Mutating a nanobody against a plasmid stabilization system protein

The target is a plasmid stabilization system protein from Myxococcaceae: MSPVHLHPDALQEAQTTVEWYEDKREGLGIEFLAELRRSVEAISANPRVAPLWPGAQAKAAGIHRFHMERFPFVLPYVVVGEQVTLLAIAHERRRPMYWQRRALAASHH

The starting nanobody, numbered sequentially like the target: QVQLVETGGGLVQPGGSLRLSCTASGFTSNYLLATWYRQAPGKQRELVAVILFDDRLTNYTDSVRGRFTISRDNTKNMVYLQMNSLKPEDTAVYYCNVLGKSSWGQGTQVTVSS

This is the structural model for those sequences.
């Protein structure tokens, strides 16, 4: 129901991640994308049900946290009005909240 | 093995329009991620447009936003780039890519001049 947009850097991260999984095993990138699509659909259907990102600053900024099931990625996103903006497709081993500045760009809409 | 074929390029006047098409033979899955790149003479290849899943999840480089539209037709395994309000700086060879594959087609030349 809610329209979902991807921050340009999140879209780049999707592309980079697919390339990495395809380099590991043909077809694994397709599996990753299928789960990413299901995750985006779940967020779109119920954008405010996912828990907020932990930490006072992230909660104040309204950043939600969606975990992918099979792949070690989390999807931080914000909701402004009716619109969802996916901030990152973040590997769990990356520095926490490296994508934080992307939330400022989304808030200007 | 995936072979990419770009078509639809040509010579057009400023302000004109072209529609580029991309087919990927040897690959029959739906295109979940597709991109268009371009390379002008003496410049590095740059991203132009990307589509993830469907027409809701698209993005564009700033210089083409509002003028170019990426789309796809899953029933034909086709990806398109509609280019409107063309400018001389859009002159380049345009390449498509699907699912982040490292193979590239020959591209299709777009030339915008008076």
């Amino acid at each position: 129901m809610s329209p979902v947009h991807l921050h340009p850097d999140a879209l780049q991260e999707a592309q980079t991640t697919v390339e990495w999984y395809e380099d590991k095993r043909e077809g694994l990138g397709i599996e990753f994308l299928a789960e990413l699509r299901r995750s985006v659909e779940a967020i779109s259907a119920n954008p405010r049900v996912a828990p907020l990102w932990p930490g006072a600053q992230a909660k104040a900024a309204g950043i939600h946290r969606f975990h992918m099931e099979r792949f070690p990625f989390v999807l931080p996103y914000v909701v402004v009005g009716e619109q969802v903006t996916l901030l990152a497709i973040a590997h769990e081993r990356r520095r926490p909240m490296y994508w934080q500045r992307r939330a400022l760009a989304a808030s200007h809409h | 093995q995936v072979q990419l074929v770009e078509t639809g390029g040509g010579l057009v006047q400023p302000g004109g329009s072209l529609r580029l098409s991309c087919t990927a033979s040897g690959f029959t899955s739906n295109y979940l991620l597709a991109t268009w790149y371009r390379q002008a003479p003496g410049k590095q290849r740059e991203l132009v447009a990307v589509i993830l899943f469907d027409d809701r999840l698209t993005n564009y480089t700033d210089s083409v936003r509002g003028r170019f539209t990426i789309s796809r037709d899953n029933t034909k395994n086709m990806v398109y780039l509609q280019m409107n309000s063309l400018k001389p700086e859009d002159t380049a060879v345009y390449y498509c890519n699907v699912l982040g594959k490292s193979s590239w087609g020959q591209g299709t030349q777009v030339t915008v001049s008076s």

All structures and changes in binding described here are computed predictions, not measurements.

What does D54V/L57M/T58A in the nanobody's CDR2 do? Prediction: binding is improved, and this becomes the best design so far. M57 lies against V4 and L6 of the target's strand, as leucine did, while position 54 still has no steady contact and 58 only grazes target L11. The unchanged binder R56 now meets target P3 and H5 and hydrogen-bonds to the V4 backbone. A better fit along the strand may explain the gain, though no single mutation can be credited.

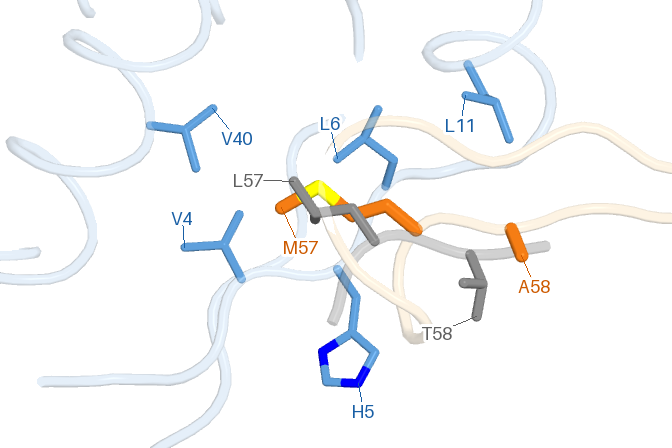
L57M and T58A near target V4, L6 and L11, with old side chains gray, new ones orange and target residues blue. Only one of the repeated predictions is pictured each time, with dashes for its possible hydrogen bonds; only those that persist from model to model count as bonds in the text.

How does S29T/R56K/M57I fare on top of that? Prediction: it strongly underperforms in silico and cannot be placed reliably on the target. Binder S29 had no steady contact, but R56 and M57 held the target's strand. Lysine keeps the charge and isoleucine the hydrophobicity, so shape may matter here.

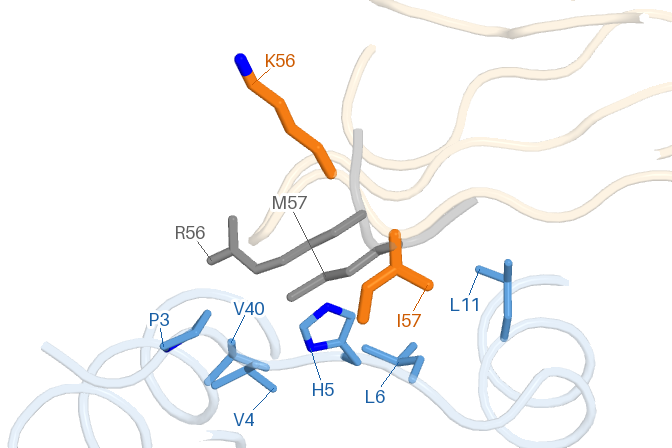
M57I and R56K, laid onto the earlier pose, near target P3, V4 and L6.

What about T35S/N59M/L99H, one mutation in each CDR? Prediction: computed binding goes up, and all three are carried forward in the new best design so far. Binder S35 hydrogen-bonds to target Q15, which threonine only brushed. M59 reaches target L11 as well as P8, and H99 adds target L33 to I30. Binder L32, L33 and Y37 gain contacts, including a hydrogen bond from Y37 to target E19, while V50 leaves target L11 and F53 leaves target L33. Fuller coverage of the helices plausibly outweighs these losses.

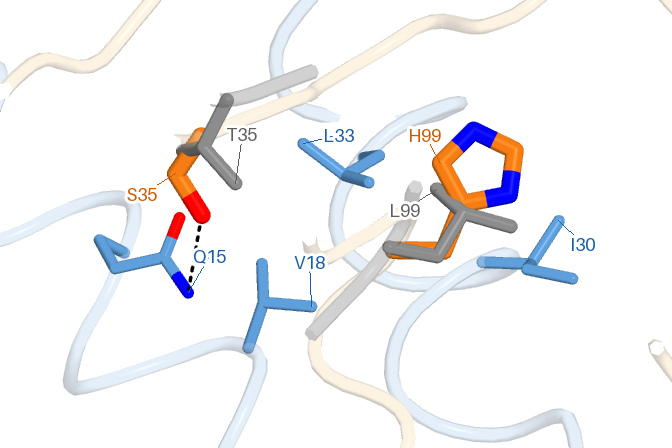
L99H and T35S with target Q15, V18, I30 and L33.

What follows from L33F/A58D/M59F? Prediction: the effect is strongly negative, with no dependable bound structure. Binder L33 sat against target Q15, V18 and L33, and M59 against P8 and L11. Rigid rings may crowd these sites, and aspartate at 58 brings charge near target L11.

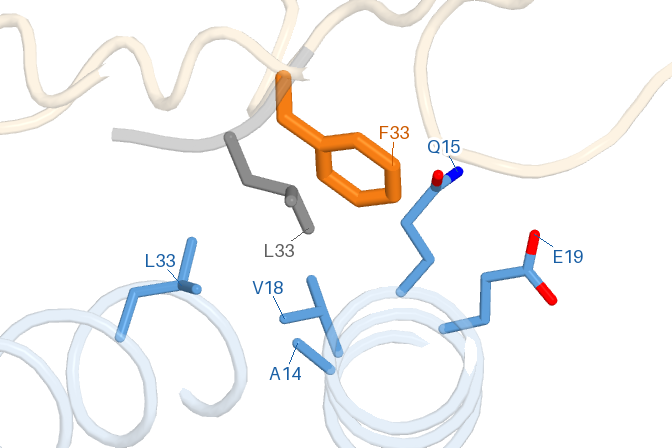
L33F beside target Q15, V18 and L33.

How does F53E/R56T/H99N compare? Prediction: binding is reduced. Binder N99 keeps histidine's contacts, but E53 gives up phenylalanine's hold on target L36 and R37, forming no steady salt bridge in exchange. T56 and M57 both lose the target's strand. New contacts from binder L47, V54 and D55 apparently fail to compensate.

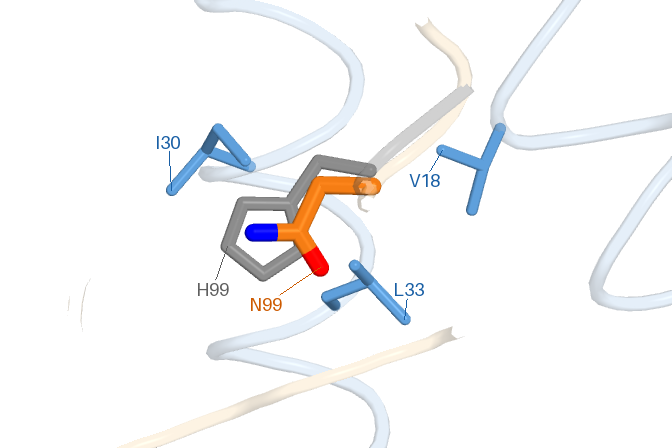
H99N near target V18, I30 and L33.

What happens with M57L/M59N/H99L? Prediction: it binds much more weakly, and its placement is uncertain. The replaced residues covered target V4 and L6, P8 and L11, and I30 and L33, respectively. All three mutations restore starting residues, so the old contacts alone do not explain so large a drop.

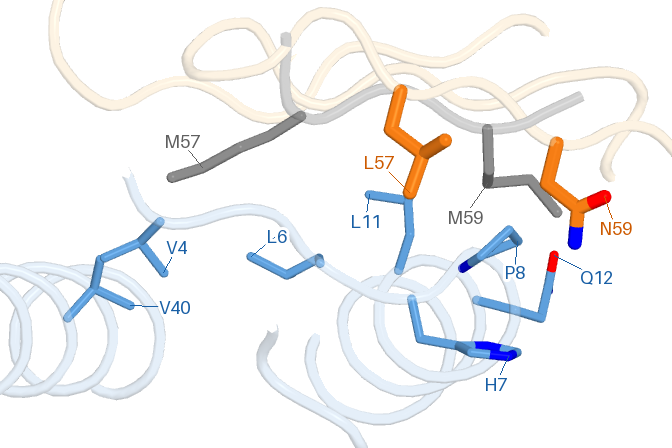
M57L and M59N near target V4, L6, P8 and L11.

Where does S35G/M59L/G100D lead? Prediction: computed binding falls sharply, leaving no trustworthy complex. Glycine cannot make binder S35's side-chain hydrogen bond to target Q15, and leucine changes the shape facing P8 and L11. Binder G100 lay close to target E19 and E22, which could repel an aspartate.

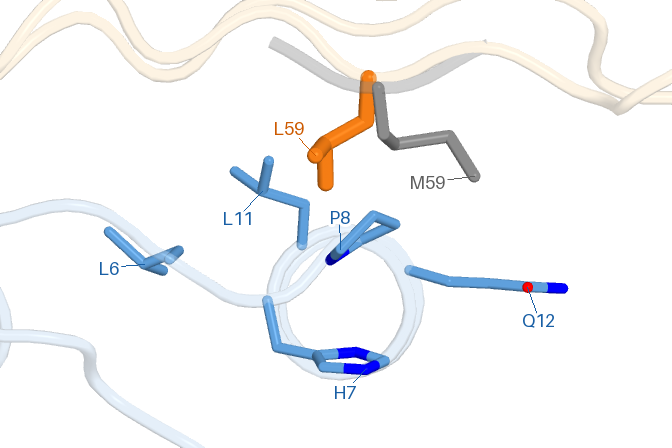
M59L, laid onto the earlier pose, near target P8 and L11.

What is the effect of S35T/H99L/K101R? Prediction: it underperforms by a wide margin in silico. Binder T35 keeps the hydrogen bond to target Q15, and R101 extends lysine's salt bridge with E22 to E26. L99 retains target I30 but loses L33, which binder F53 picks up, and binder L47 leaves target Q12. These shifts hardly explain the size of the loss, but an added salt bridge clearly does not guarantee a predicted gain.

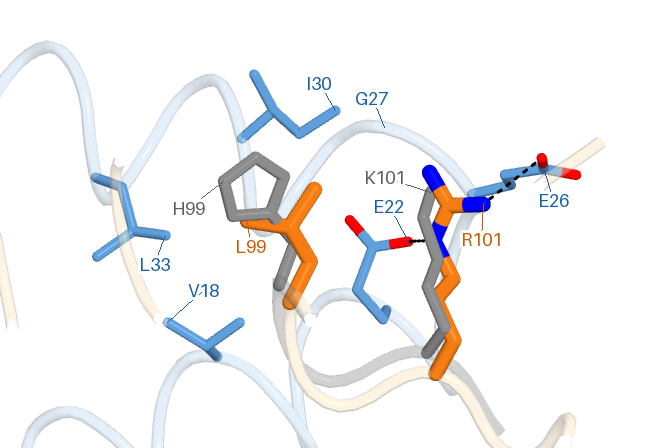
K101R and H99L with target E22, E26, I30 and L33.

How does the step L33I/F53K/M59V turn out? Prediction: binding is greatly reduced, and the model finds no convincing arrangement. Lysine puts a positive charge where binder F53 met target L36 and the positive R37. Isoleucine and valine branch near the backbone and may fit the target's helices less well than binder L33 and M59.

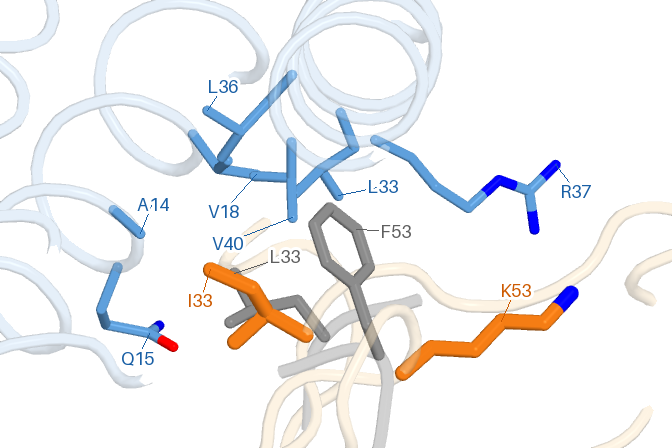
L33I and F53K, laid onto the earlier pose, near target V18, L33, L36 and R37.

What does F53S/H99L/K101S bring? Prediction: the effect is heavily negative, and the binding geometry is unresolved. The serines remove the ring against target L36 and R37 and the charge paired with E22, while the histidine at target I30 and L33 also goes. Any of these could contribute.

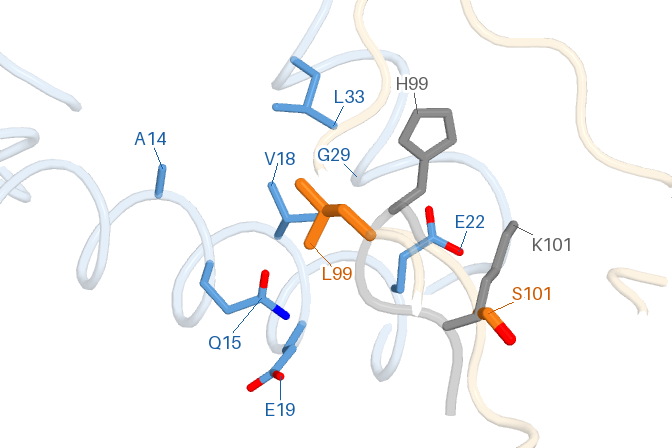
H99L and K101S, laid onto the earlier pose, near target V18, E22 and L33.

What comes of L32F/L52F/R56S? Prediction: the nanobody binds far more weakly, with no reliable orientation. Binder L32 rested on target L33 and R37, and L52 on L6 and L11, where phenylalanines may be too bulky. Serine also lacks R56's long reach beside target P3.

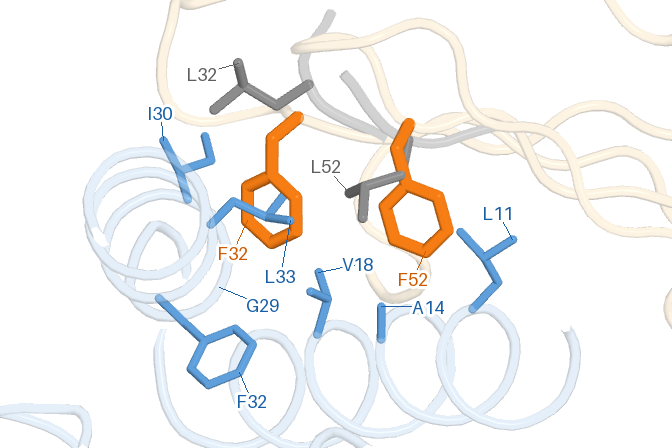
L52F and L32F, laid onto the earlier pose, near target L11, I30 and L33.

And F53M/H99N/K101G? Prediction: computed binding goes down steeply, and no credible complex emerges. Glycine removes the salt bridge to target E22, and methionine replaces the flat ring at L36 and R37. Binder N99 kept its contacts in an earlier step, so the other two mutations are the likelier causes.

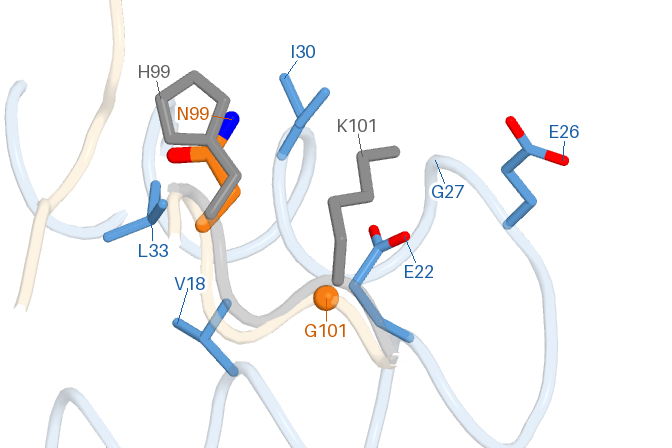
H99N and K101G, laid onto the earlier pose, near target E22, I30 and L33.

How does L33N/S35Q/F53L perform? Prediction: it badly underperforms in silico, without a well-defined position on the target. Asparagine puts a polar group against hydrophobic target V18 and L33. Glutamine may be too long for serine's bond to target Q15, and leucine offers L36 and R37 less surface than phenylalanine.

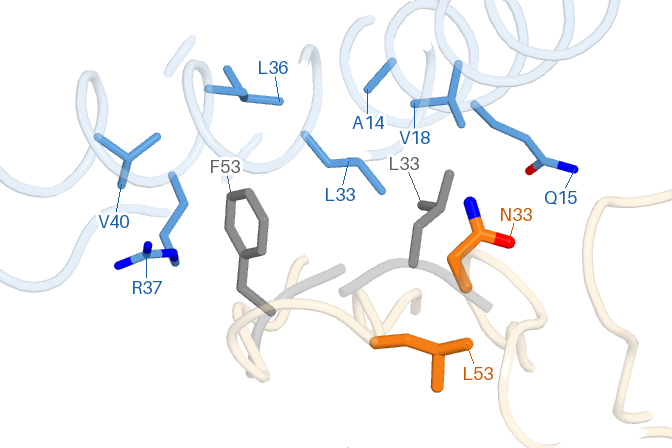
L33N and F53L near target V18, L33, L36 and R37.

What does R56T/M59N/H99L change? Prediction: binding is much reduced. Binder T56 keeps the hydrogen bond to the target V4 backbone but trades P3 for H5. N59 loses target L11, and L99 trades target L33 for V18. Binder L32 loses target L33 and R37, and binder L33 loses V18. Despite new contacts from binder N30, Y31 and V50, the hydrophobic center seems to loosen.

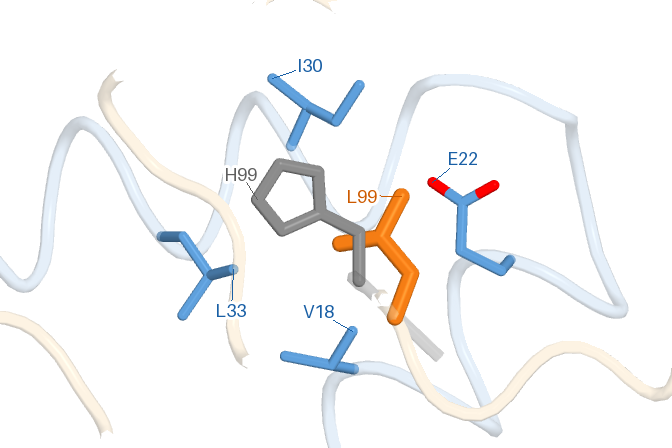
H99L with target V18, I30 and L33.

What results from S35V/N97S/G100N? Prediction: the effect is markedly negative, and the docking is uncertain. Binder S35 and N97 both hydrogen-bonded to target Q15; valine's side chain cannot, and serine at 97 may fall short. Asparagine at 100 may crowd the helix that glycine skimmed.

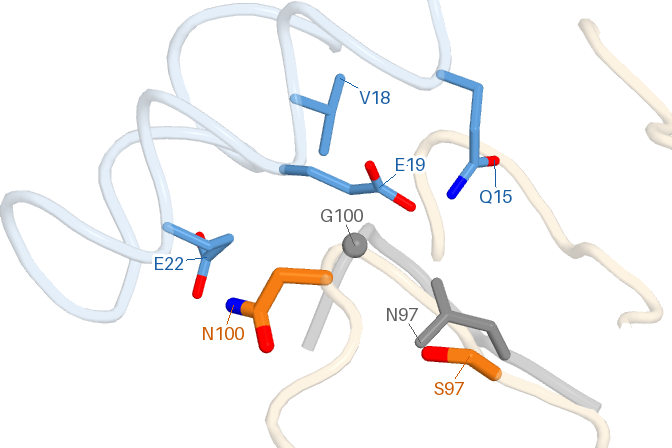
G100N and N97S, laid onto the earlier pose, near target Q15, V18, E19 and E22.

How does L52I/F53D/A58Y in CDR2 fare? Prediction: computed binding drops a long way. Binder I52 keeps target L11 but loses L6, D53 lets go of L36 and R37, and Y58 only grazes L11, like alanine. Binder L32's contacts and R56's hydrogen bond vanish, though Y31 and V50 gain contacts. As with glutamate, an acid at 53 fails to pair steadily with target R37, suggesting that nonpolar surface matters more there.

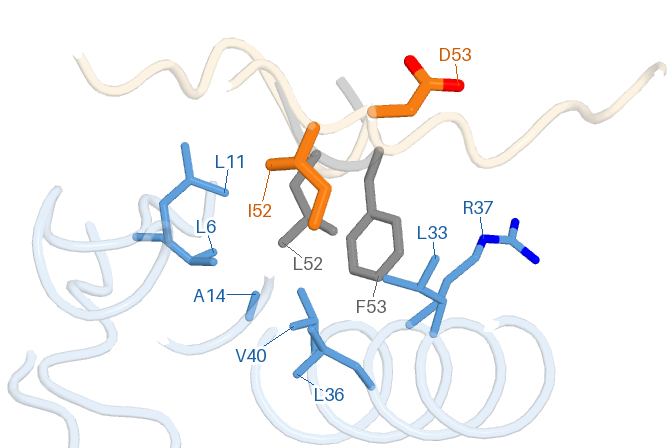
L52I and F53D near target L6, L11, L36 and R37.

What about L32F/F53W/G100D? Prediction: it binds considerably more weakly, and no bound structure is dependable. Binder L32 and F53 both touched target R37, and enlarging both may overfill that area. Aspartate at 100 again brings negative charge toward target E19 and E22.

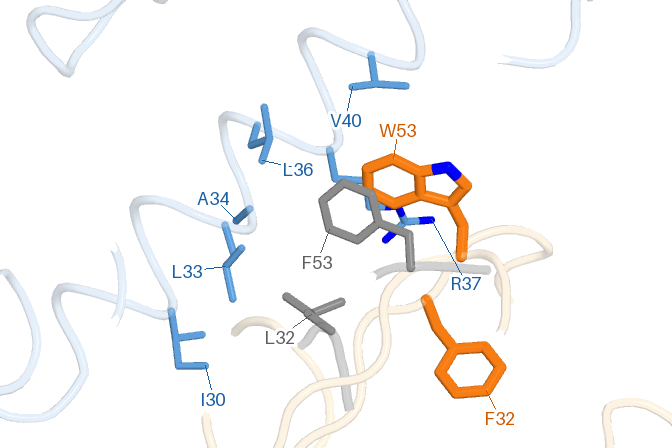
F53W and L32F near target L33, L36 and R37.

What happens with L33I/V50L/F53L? Prediction: binding is severely reduced, and the placement is unreliable. Binder L33 and V50 both touched target Q15, and F53 covered L36 and R37. All three stay hydrophobic, which suggests that shape matters as well.

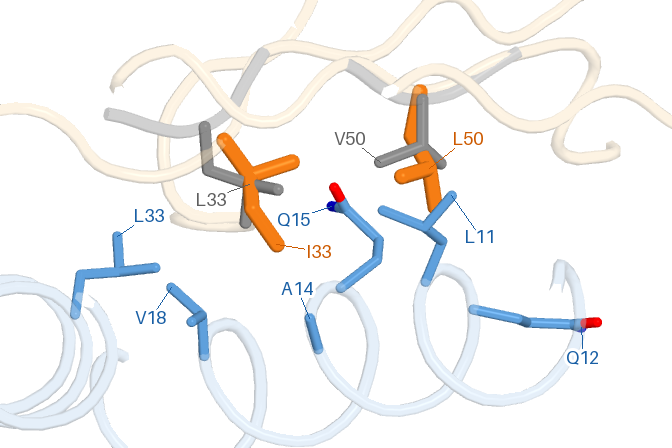
L33I and V50L, laid onto the earlier pose, near target L11, Q15, V18 and L33.

The best design overall carries D54V/L57M/T58A and T35S/N59M/L99H. It is predicted to bind much more tightly than the start, with a confidently modelled interface.

Its sequence is: QVQLVETGGGLVQPGGSLRLSCTASGFTSNYLLASWYRQAPGKQRELVAVILFVDRMAMYTDSVRGRFTISRDNTKNMVYLQMNSLKPEDTAVYYCNVHGKSSWGQGTQVTVSS

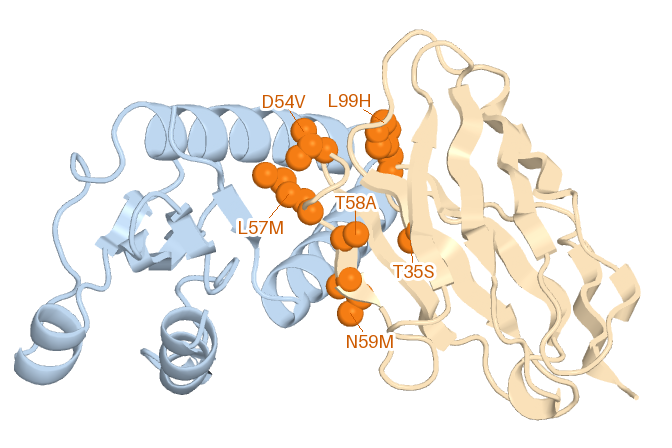
The final complex, with the target pale blue, the binder pale orange and side chains that differ from the start as orange spheres.

Because mutations always came in groups, the preferences at single positions are inferences. The predictions favor closely fitted nonpolar side chains: binder L32, L33 and F53 over target V18, L33, L36 and R37, and binder L52, M57 and M59 over target V4, L6, P8 and L11. They favor histidine at binder 99 against target I30 and L33, and arginine at 56 beside the target's strand. Target Q15 is best served by hydrogen bonds from binder S35, Y37 and N97, with V50 alongside, and target E22 by a salt bridge from K101.

The predictions disfavor designs with aromatic rings at binder 32, 33, 52 or 59, charged or small residues at 53, leucine restored at 99, or a side chain added at G100. Even conservative swaps came with large predicted losses, so this target appears to want the right shape as much as the right chemistry.